# Mutating a nanobody against an RpiB/LacA/LacB family sugar-phosphate isomerase

The target is a bacterial sugar-phosphate isomerase of the RpiB/LacA/LacB family.

Target sequence: MIIAIGNDHHGFEQKRIIKEQLQLPHYTIEWLDAGSFSTERVDYPSYGIAVARALCKGQAQYGILLCGTGVGMAIVTNRFKGIYAALAWNEELAQKSKEDDNANILVIPSDYVTNEQVVSMITAWLSAPFKGGRYQDRITMIDKLGGAE

Starting nanobody, numbered sequentially along the chain: QVQLVESVGGLVQPGDSLRLSCAASGPDIPIPMMAWFRQVPGKEREFVSHISGDLSSKYADSVEGRFTISRDSAKRTVYLQMNTLAPEDTAAYYCAAAEVERKTAGKPEYYDSWGQGTLVTVSS

The predicted pose of the binder on its target:
Amino acid sequence: MIIAIGNDHHGFEQKRIIKEQLQLPHYTIEWLDAGSFSTERVDYPSYGIAVARALCKGQAQYGILLCGTGVGMAIVTNRFKGIYAALAWNEELAQKSKEDDNANILVIPSDYVTNEQVVSMITAWLSAPFKGGRYQDRITMIDKLGGAE
Amino acid sequence: QVQLVESVGGLVQPGDSLRLSCAASGPDIPIPMMAWFRQVPGKEREFVSHISGDLSSKYADSVEGRFTISRDSAKRTVYLQMNTLAPEDTAAYYCAAAEVERKTAGKPEYYDSWGQGTLVTVSS
Repeated sequence: MIIAIGNDHHGFEQKRIIKEQLQLPHYTIEWLDAGSFSTERVDYPSYGIAVARALCKGQAQYGILLCGTGVGMAIVTNRFKGIYAALAWNEELAQKSKEDDNANILVIPSDYVTNEQVVSMITAWLSAPFKGGRYQDRITMIDKLGGAE
Repeated sequence: QVQLVESVGGLVQPGDSLRLSCAASGPDIPIPMMAWFRQVPGKEREFVSHISGDLSSKYADSVEGRFTISRDSAKRTVYLQMNTLAPEDTAAYYCAAAEVERKTAGKPEYYDSWGQGTLVTVSS
């Protein structure tokens, strides 16, 4: 399983915890890490863009983004076709985002989620099946929006 | 997409040194991984070295100890110092960049942007 991950300075410690502690039965996880890695300030949209692009190129199936509130990361990534980024601050929301909305990026508001929660949230999200059926019909409606049409 | 421009290569003698540089321009996006590859005509591109944003580096066995990769994050530039050059180092050298870091990044398909290449010839 290949997962793209990105953060700003608010999410830096939680990214480390995720990469060290996340274990999924029957999977070996390979990380594609967009950063941040530099002491120089870089705007958070750049990390969201890099994660979204990794999914759009088929380099990773899932993405994780960590920042303070998560709102900006969700906004920027949802501008990409084929990206369904969910902002979730607990395990139930993370699970439901996959089941109902087929979320392929989980955005974690690091200022509002404890270090103890973050691994269980991701586990619930990745372990959850997409319901399909009428939920896919709603995704199809979303996919028809926007663009030059 | 960042644009990558390599410095001019050259013709050198065996045992000489040469330093290549590659500067990224265009959008101000993170470039956590930069690398050098090389290609002899009729062969596939061969990994030479990569360097991450935290300055950790890796080398192909054929160049380790002779080549040194470095980067300047402020200038968005990667360098390749090539010492003790031999005729087998003759190739087109390509700079590459990726928007994500991998633990092992020795394959060309892992990179998003490429320079046009610069020729290094080591005479016999």

Every structure and outcome here is a computer prediction, with nothing measured in the laboratory.

## Step 1: G53W and A98Y

The starting nanobody is the first reference. Its G53, in CDR2, grazes target F37, while A98, in CDR3, has no stable target contact.

Against the reference, this variant wins on predicted affinity and replaces it. W53 rests on target F37, and Y98 hydrogen-bonds to target Q59. Binder E99 also gains contact with target A50 and a salt bridge to K57. Either mutation could supply the benefit.

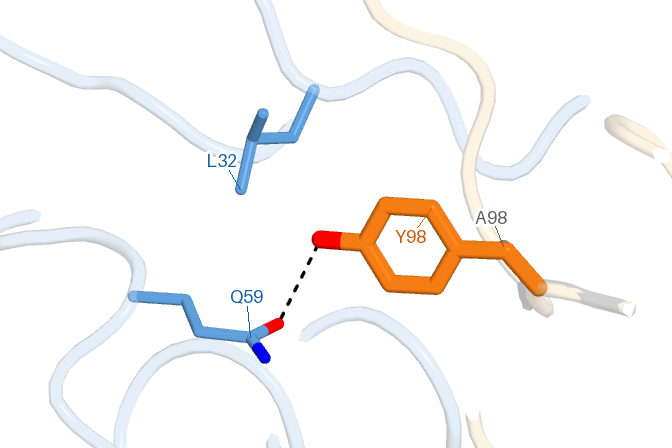
A98Y near target L32 and Q59, with the old side chain gray, the new one orange and target residues blue. The close-ups each come from a single predicted structure, whose polar contacts are dashed; some don't hold up in repeat predictions, and the text doesn't count them.

## Step 2: W53A and Y98A

Alanines replace the rings touching target F37 and Q59.

When both mutations are applied, predicted binding persists almost unchanged, and the reference stays. A53 still reaches target F37, while A98 loses Q59. Neither ring seems essential, so simply replacing glycine at binder position 53 may explain much of the earlier gain.

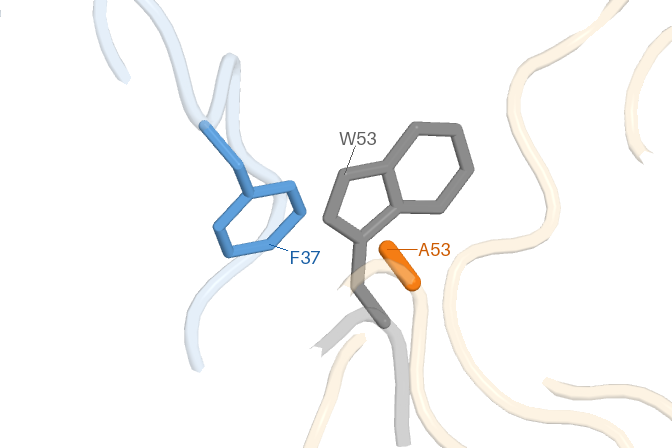
W53A beside target F37.

## Step 3: D54E

Binder D54, in CDR2, makes no lasting contact with the target.

For this binder, D54E is predicted to be about neutral and is not kept. The longer glutamate reaches target F37, apparently to little benefit.

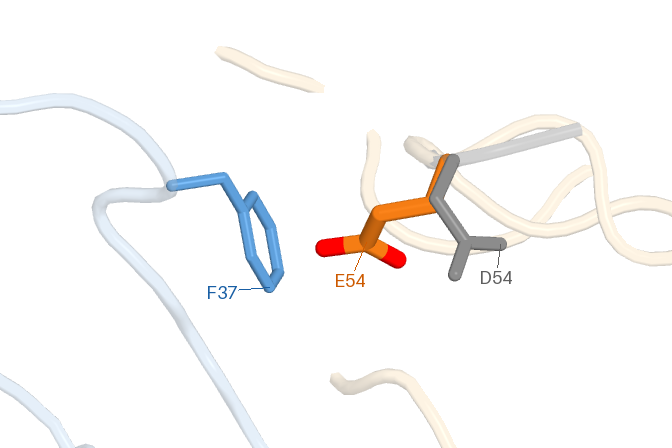
D54E beside target F37.

## Step 4: E101Y and Y110N

In CDR3, E101 shares a backbone hydrogen bond with target D33, despite their like charges, and lies against F37. Binder Y110 brushes target Q59.

The variant loses heavily on predicted affinity and is dropped. No reliable bound structure emerges, so contacts cannot explain the loss. Tyrosine might disturb the backbone pairing, but Y110N could also contribute.

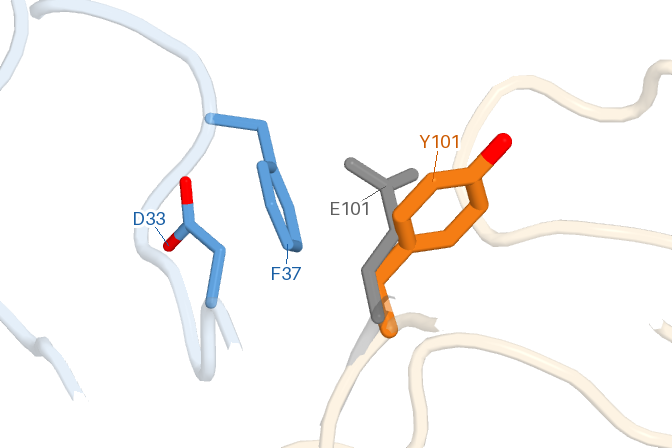
E101Y near target D33 and F37.

## Step 5: P32G and T104Y

Binder P32, in CDR1, sits against target F37, while T104, in CDR3, has no regular target partner.

With these mutations, binding is expected to weaken, so neither is kept. G32 only skims target F37, and Y104 finds no partner. Losing proline's nonpolar ring and rigidity is a plausible cause, though not tested alone.

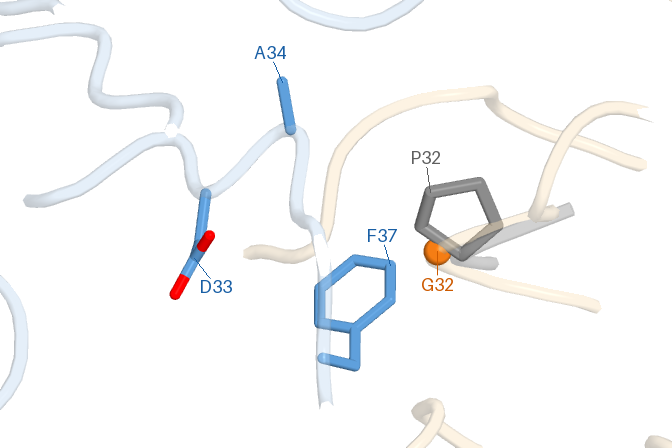
P32G near target D33, A34 and F37.

## Step 6: P32Q and R102K

Binder P32 touches target F37. R102, in CDR3, forms a salt bridge with target E30 and lies along L32.

The pair greatly hinders predicted binding and is discarded. The complex is too uncertain to assign contacts. Glutamine may suit the aromatic patch poorly, and lysine keeps the charge but lacks arginine's broad hydrogen-bonding group.

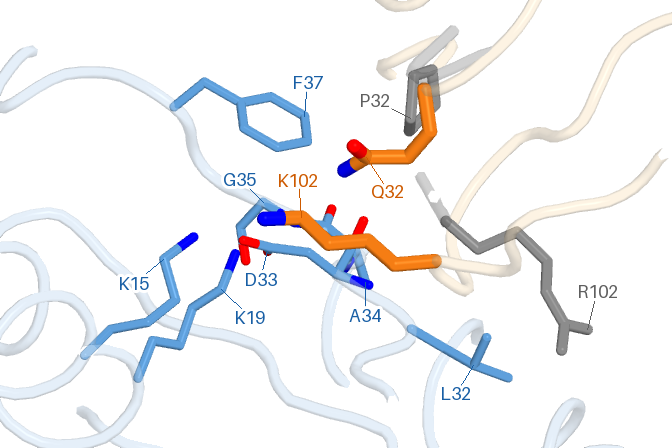
P32Q and R102K laid onto the reference pose, with target K15, K19, L32, D33, A34, G35 and F37.

## Step 7: S56P

Binder S56, in CDR2, has no consistent target contact.

The S56P variant wins on predicted affinity and becomes the reference. Proline makes no stable contact either, so contacts do not explain the gain. It may stiffen the loop in a useful shape.

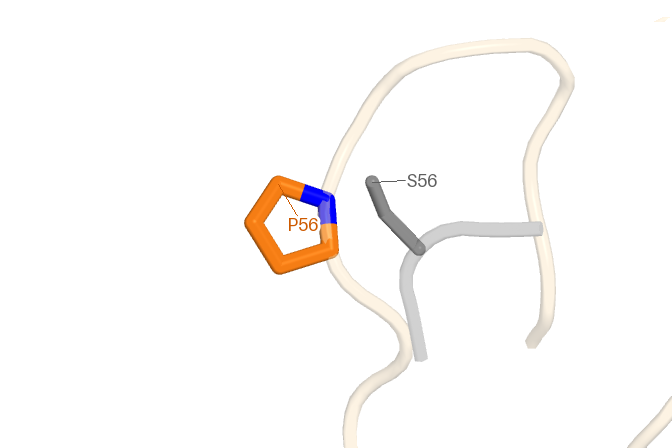
S56P, with no target residue close enough to draw.

## Step 8: I29T and W53V

Binder I29, in CDR1, rests against target Y44 and S46, while W53 covers target F37.

When both are mutated, binding is expected to strengthen, and the pair is carried forward. T29 only grazes target S46, but binder P30 now settles against that serine, and V53 retains target F37. Smaller side chains may let the loops seat better, though their separate effects are unknown.

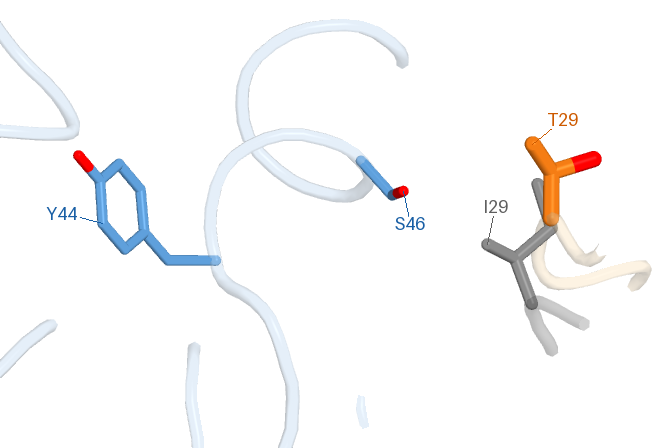
I29T near target Y44 and S46.

## Step 9: Y110N

Binder Y110 touches target Q59 only lightly.

On its own, Y110N hinders predicted binding, and the reference stands. Asparagine keeps that light touch, but binder P32 loses target A34. The tyrosine may therefore act indirectly, supporting the binding loops.

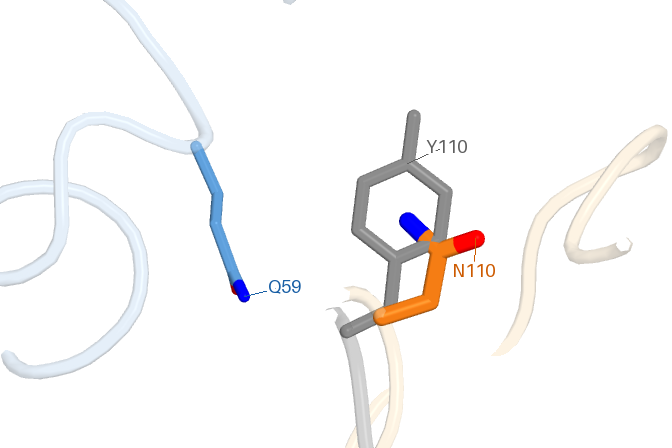
Y110N beside target Q59.

## Step 10: D54E and T104N

In the current reference, D54 lies against target F37, and T104 skims target E30.

This variant wins on computed affinity and becomes the reference. E54 keeps target F37 but approaches the like-charged D33, while N104 has no stable contact. Binder E101's charge is no longer close to target D33, which may relieve repulsion. Since D54E was neutral earlier, the gain could reflect T104N or the changed background.

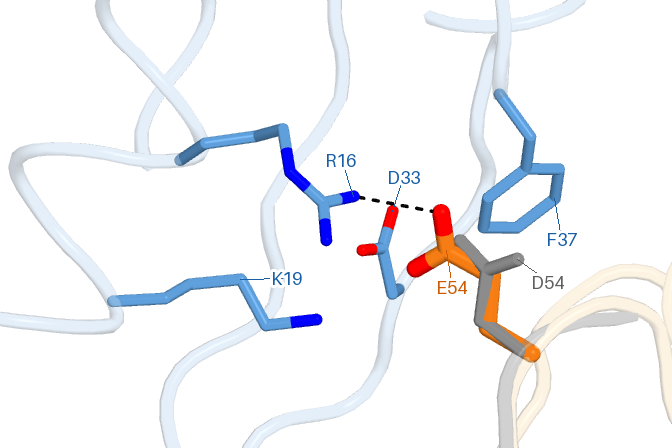
D54E near target R16, K19, D33 and F37.

## Step 11: Y110G and D112Y

In CDR3, Y110 brushes target Q59, and D112 forms a salt bridge with target K57.

With both mutations, binding is expected to weaken sharply, and the reference is retained. G110 still grazes target Q59, but Y112 hardly reaches target K57, and binder Y98 loses its hydrogen bond. The missing charge pair and a looser loop probably both matter.

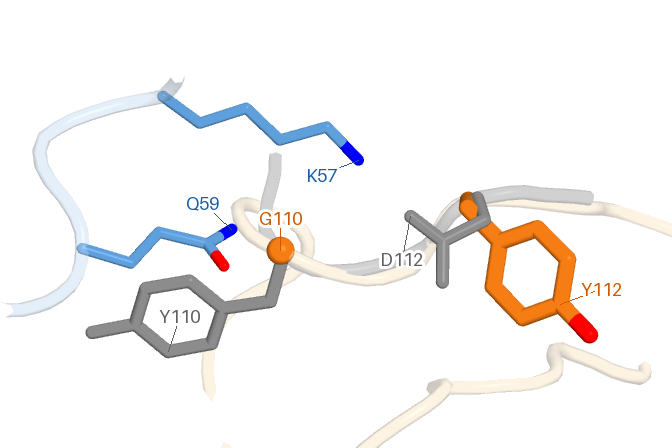
D112Y and Y110G near target K57 and Q59.

## Step 12: E54A and E99W

Binder E54 touches target F37. E99, in CDR3, rests on target A50 and pairs with both R53 and K57.

Together, these mutations severely hinder modelled binding and are rejected. A54 loses its contact, W99 merely skims target A34 and A50, and binder P30 and P32 lose packing. A bulky, neutral ring likely suits this basic patch poorly, although E54A may share the cost.

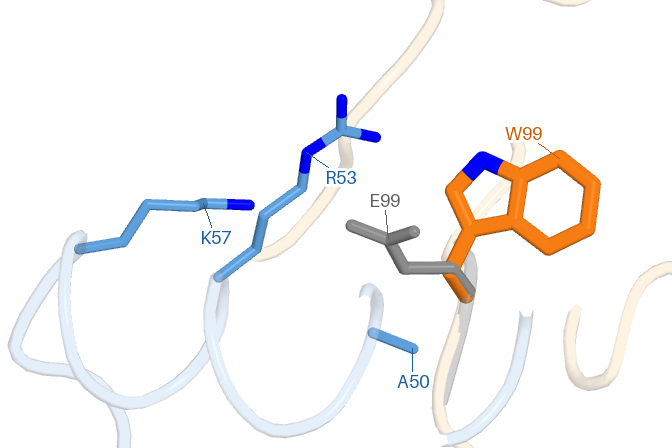
E99W near target A50, R53 and K57.

## Step 13: Y98E and R102L

Binder Y98 hydrogen-bonds to target Q59, and R102 engages target E30 and L32.

Against the reference, the variant loses greatly on predicted affinity and is set aside. It cannot be placed reliably, leaving its contacts unknown. Leucine cannot form arginine's salt bridge, a likely penalty, but the new charge at binder position 98 may also hurt.

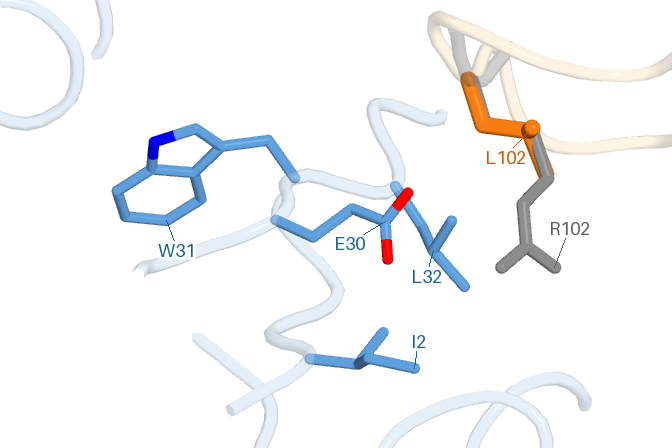
R102L near target I2, E30, W31 and L32.

## Step 14: Y98F and V100I

Binder Y98 meets target Q59, while V100, also in CDR3, nestles against target L32, D33 and A34.

When these mutations are applied, predicted binding weakens markedly, so neither is adopted. Both residues keep their packing partners, but the hydrogen bond to target Q59 disappears, as does binder E99's bridge to target K57. Because Y98A was tolerated in step 2, crowding by isoleucine is the likelier cause, though unproven.

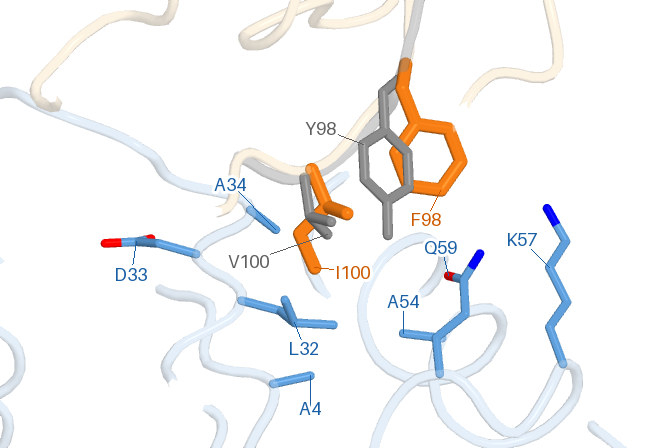
V100I and Y98F near target A4, L32, D33, A34, A54, K57 and Q59.

## Step 15: Y110S

Serine replaces binder Y110, which just reaches target Q59.

For this binder, Y110S strongly hinders predicted binding, and tyrosine stays. S110 has no stable contact, and binder P32 again loses target A34. So large a cost from so marginal a contact suggests that the ring supports the nanobody's own structure.

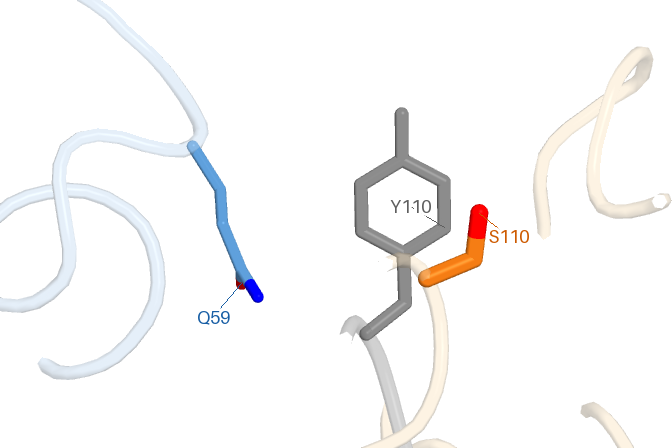
Y110S beside target Q59.

## Step 16: V53A and R102Y

Binder V53 touches target F37, and R102 pairs with target E30 while lying along L32.

With both mutated, binding is expected to weaken greatly, leaving the reference unchanged. A53 retains target F37, and Y102 contacts both of arginine's partners, but a hydrogen bond replaces the salt bridge. Alanine was tolerated at binder position 53 earlier, which points to the loss of arginine.

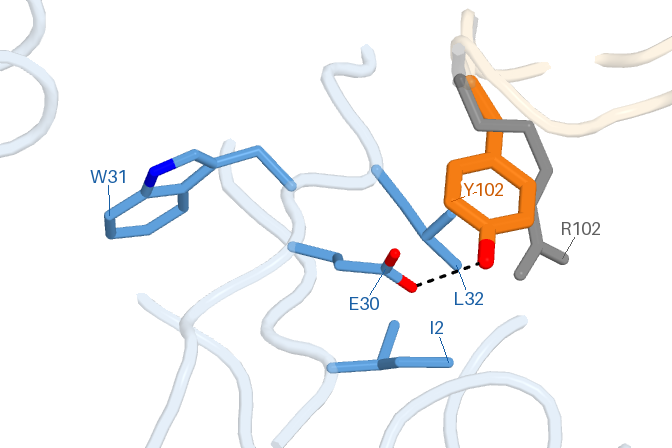
R102Y near target I2, E30, W31 and L32.

## The resulting design: I29T, G53V, D54E, S56P, A98Y and T104N

The reference from step 10 is the best overall, with predicted binding far better than that of the starting nanobody.

Final sequence: QVQLVESVGGLVQPGDSLRLSCAASGPDTPIPMMAWFRQVPGKEREFVSHISVELPSKYADSVEGRFTISRDSAKRTVYLQMNTLAPEDTAAYYCAAYEVERKNAGKPEYYDSWGQGTLVTVSS

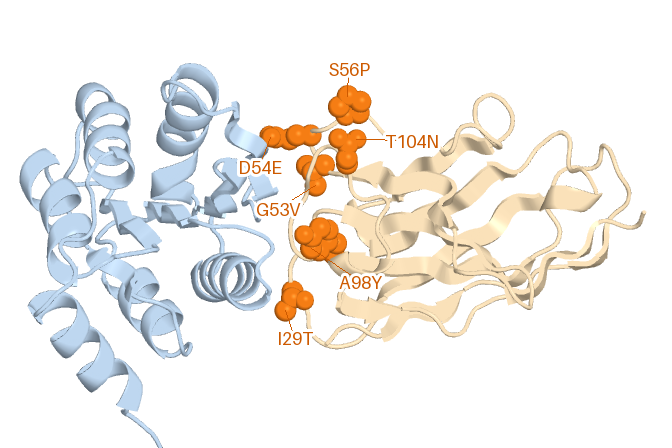
The final complex, with the target pale blue, the binder pale orange and side chains that differ from the start as orange spheres.

## What this target wants from a binder

The predictions favor a CDR3 with complementary charges: acidic E99 and D112 facing the target helix that carries R53 and K57, and R102 facing target E30. Binder V100 fits against target L32, D33 and A34, while E101 pairs its backbone with target D33.

Around target F37, compact nonpolar side chains such as binder P32 and V53 suffice, and binder P30 covers target S46 and Y47. Binder P56 and Y110 are also favored despite little direct contact, probably for loop support.

The predictions argue against replacing Y110 with a small residue. On the less certain evidence of paired mutations, they also disfavor removing the CDR3 salt bridges, enlarging V100, or replacing binder P32, E101 or R102, the last even with lysine.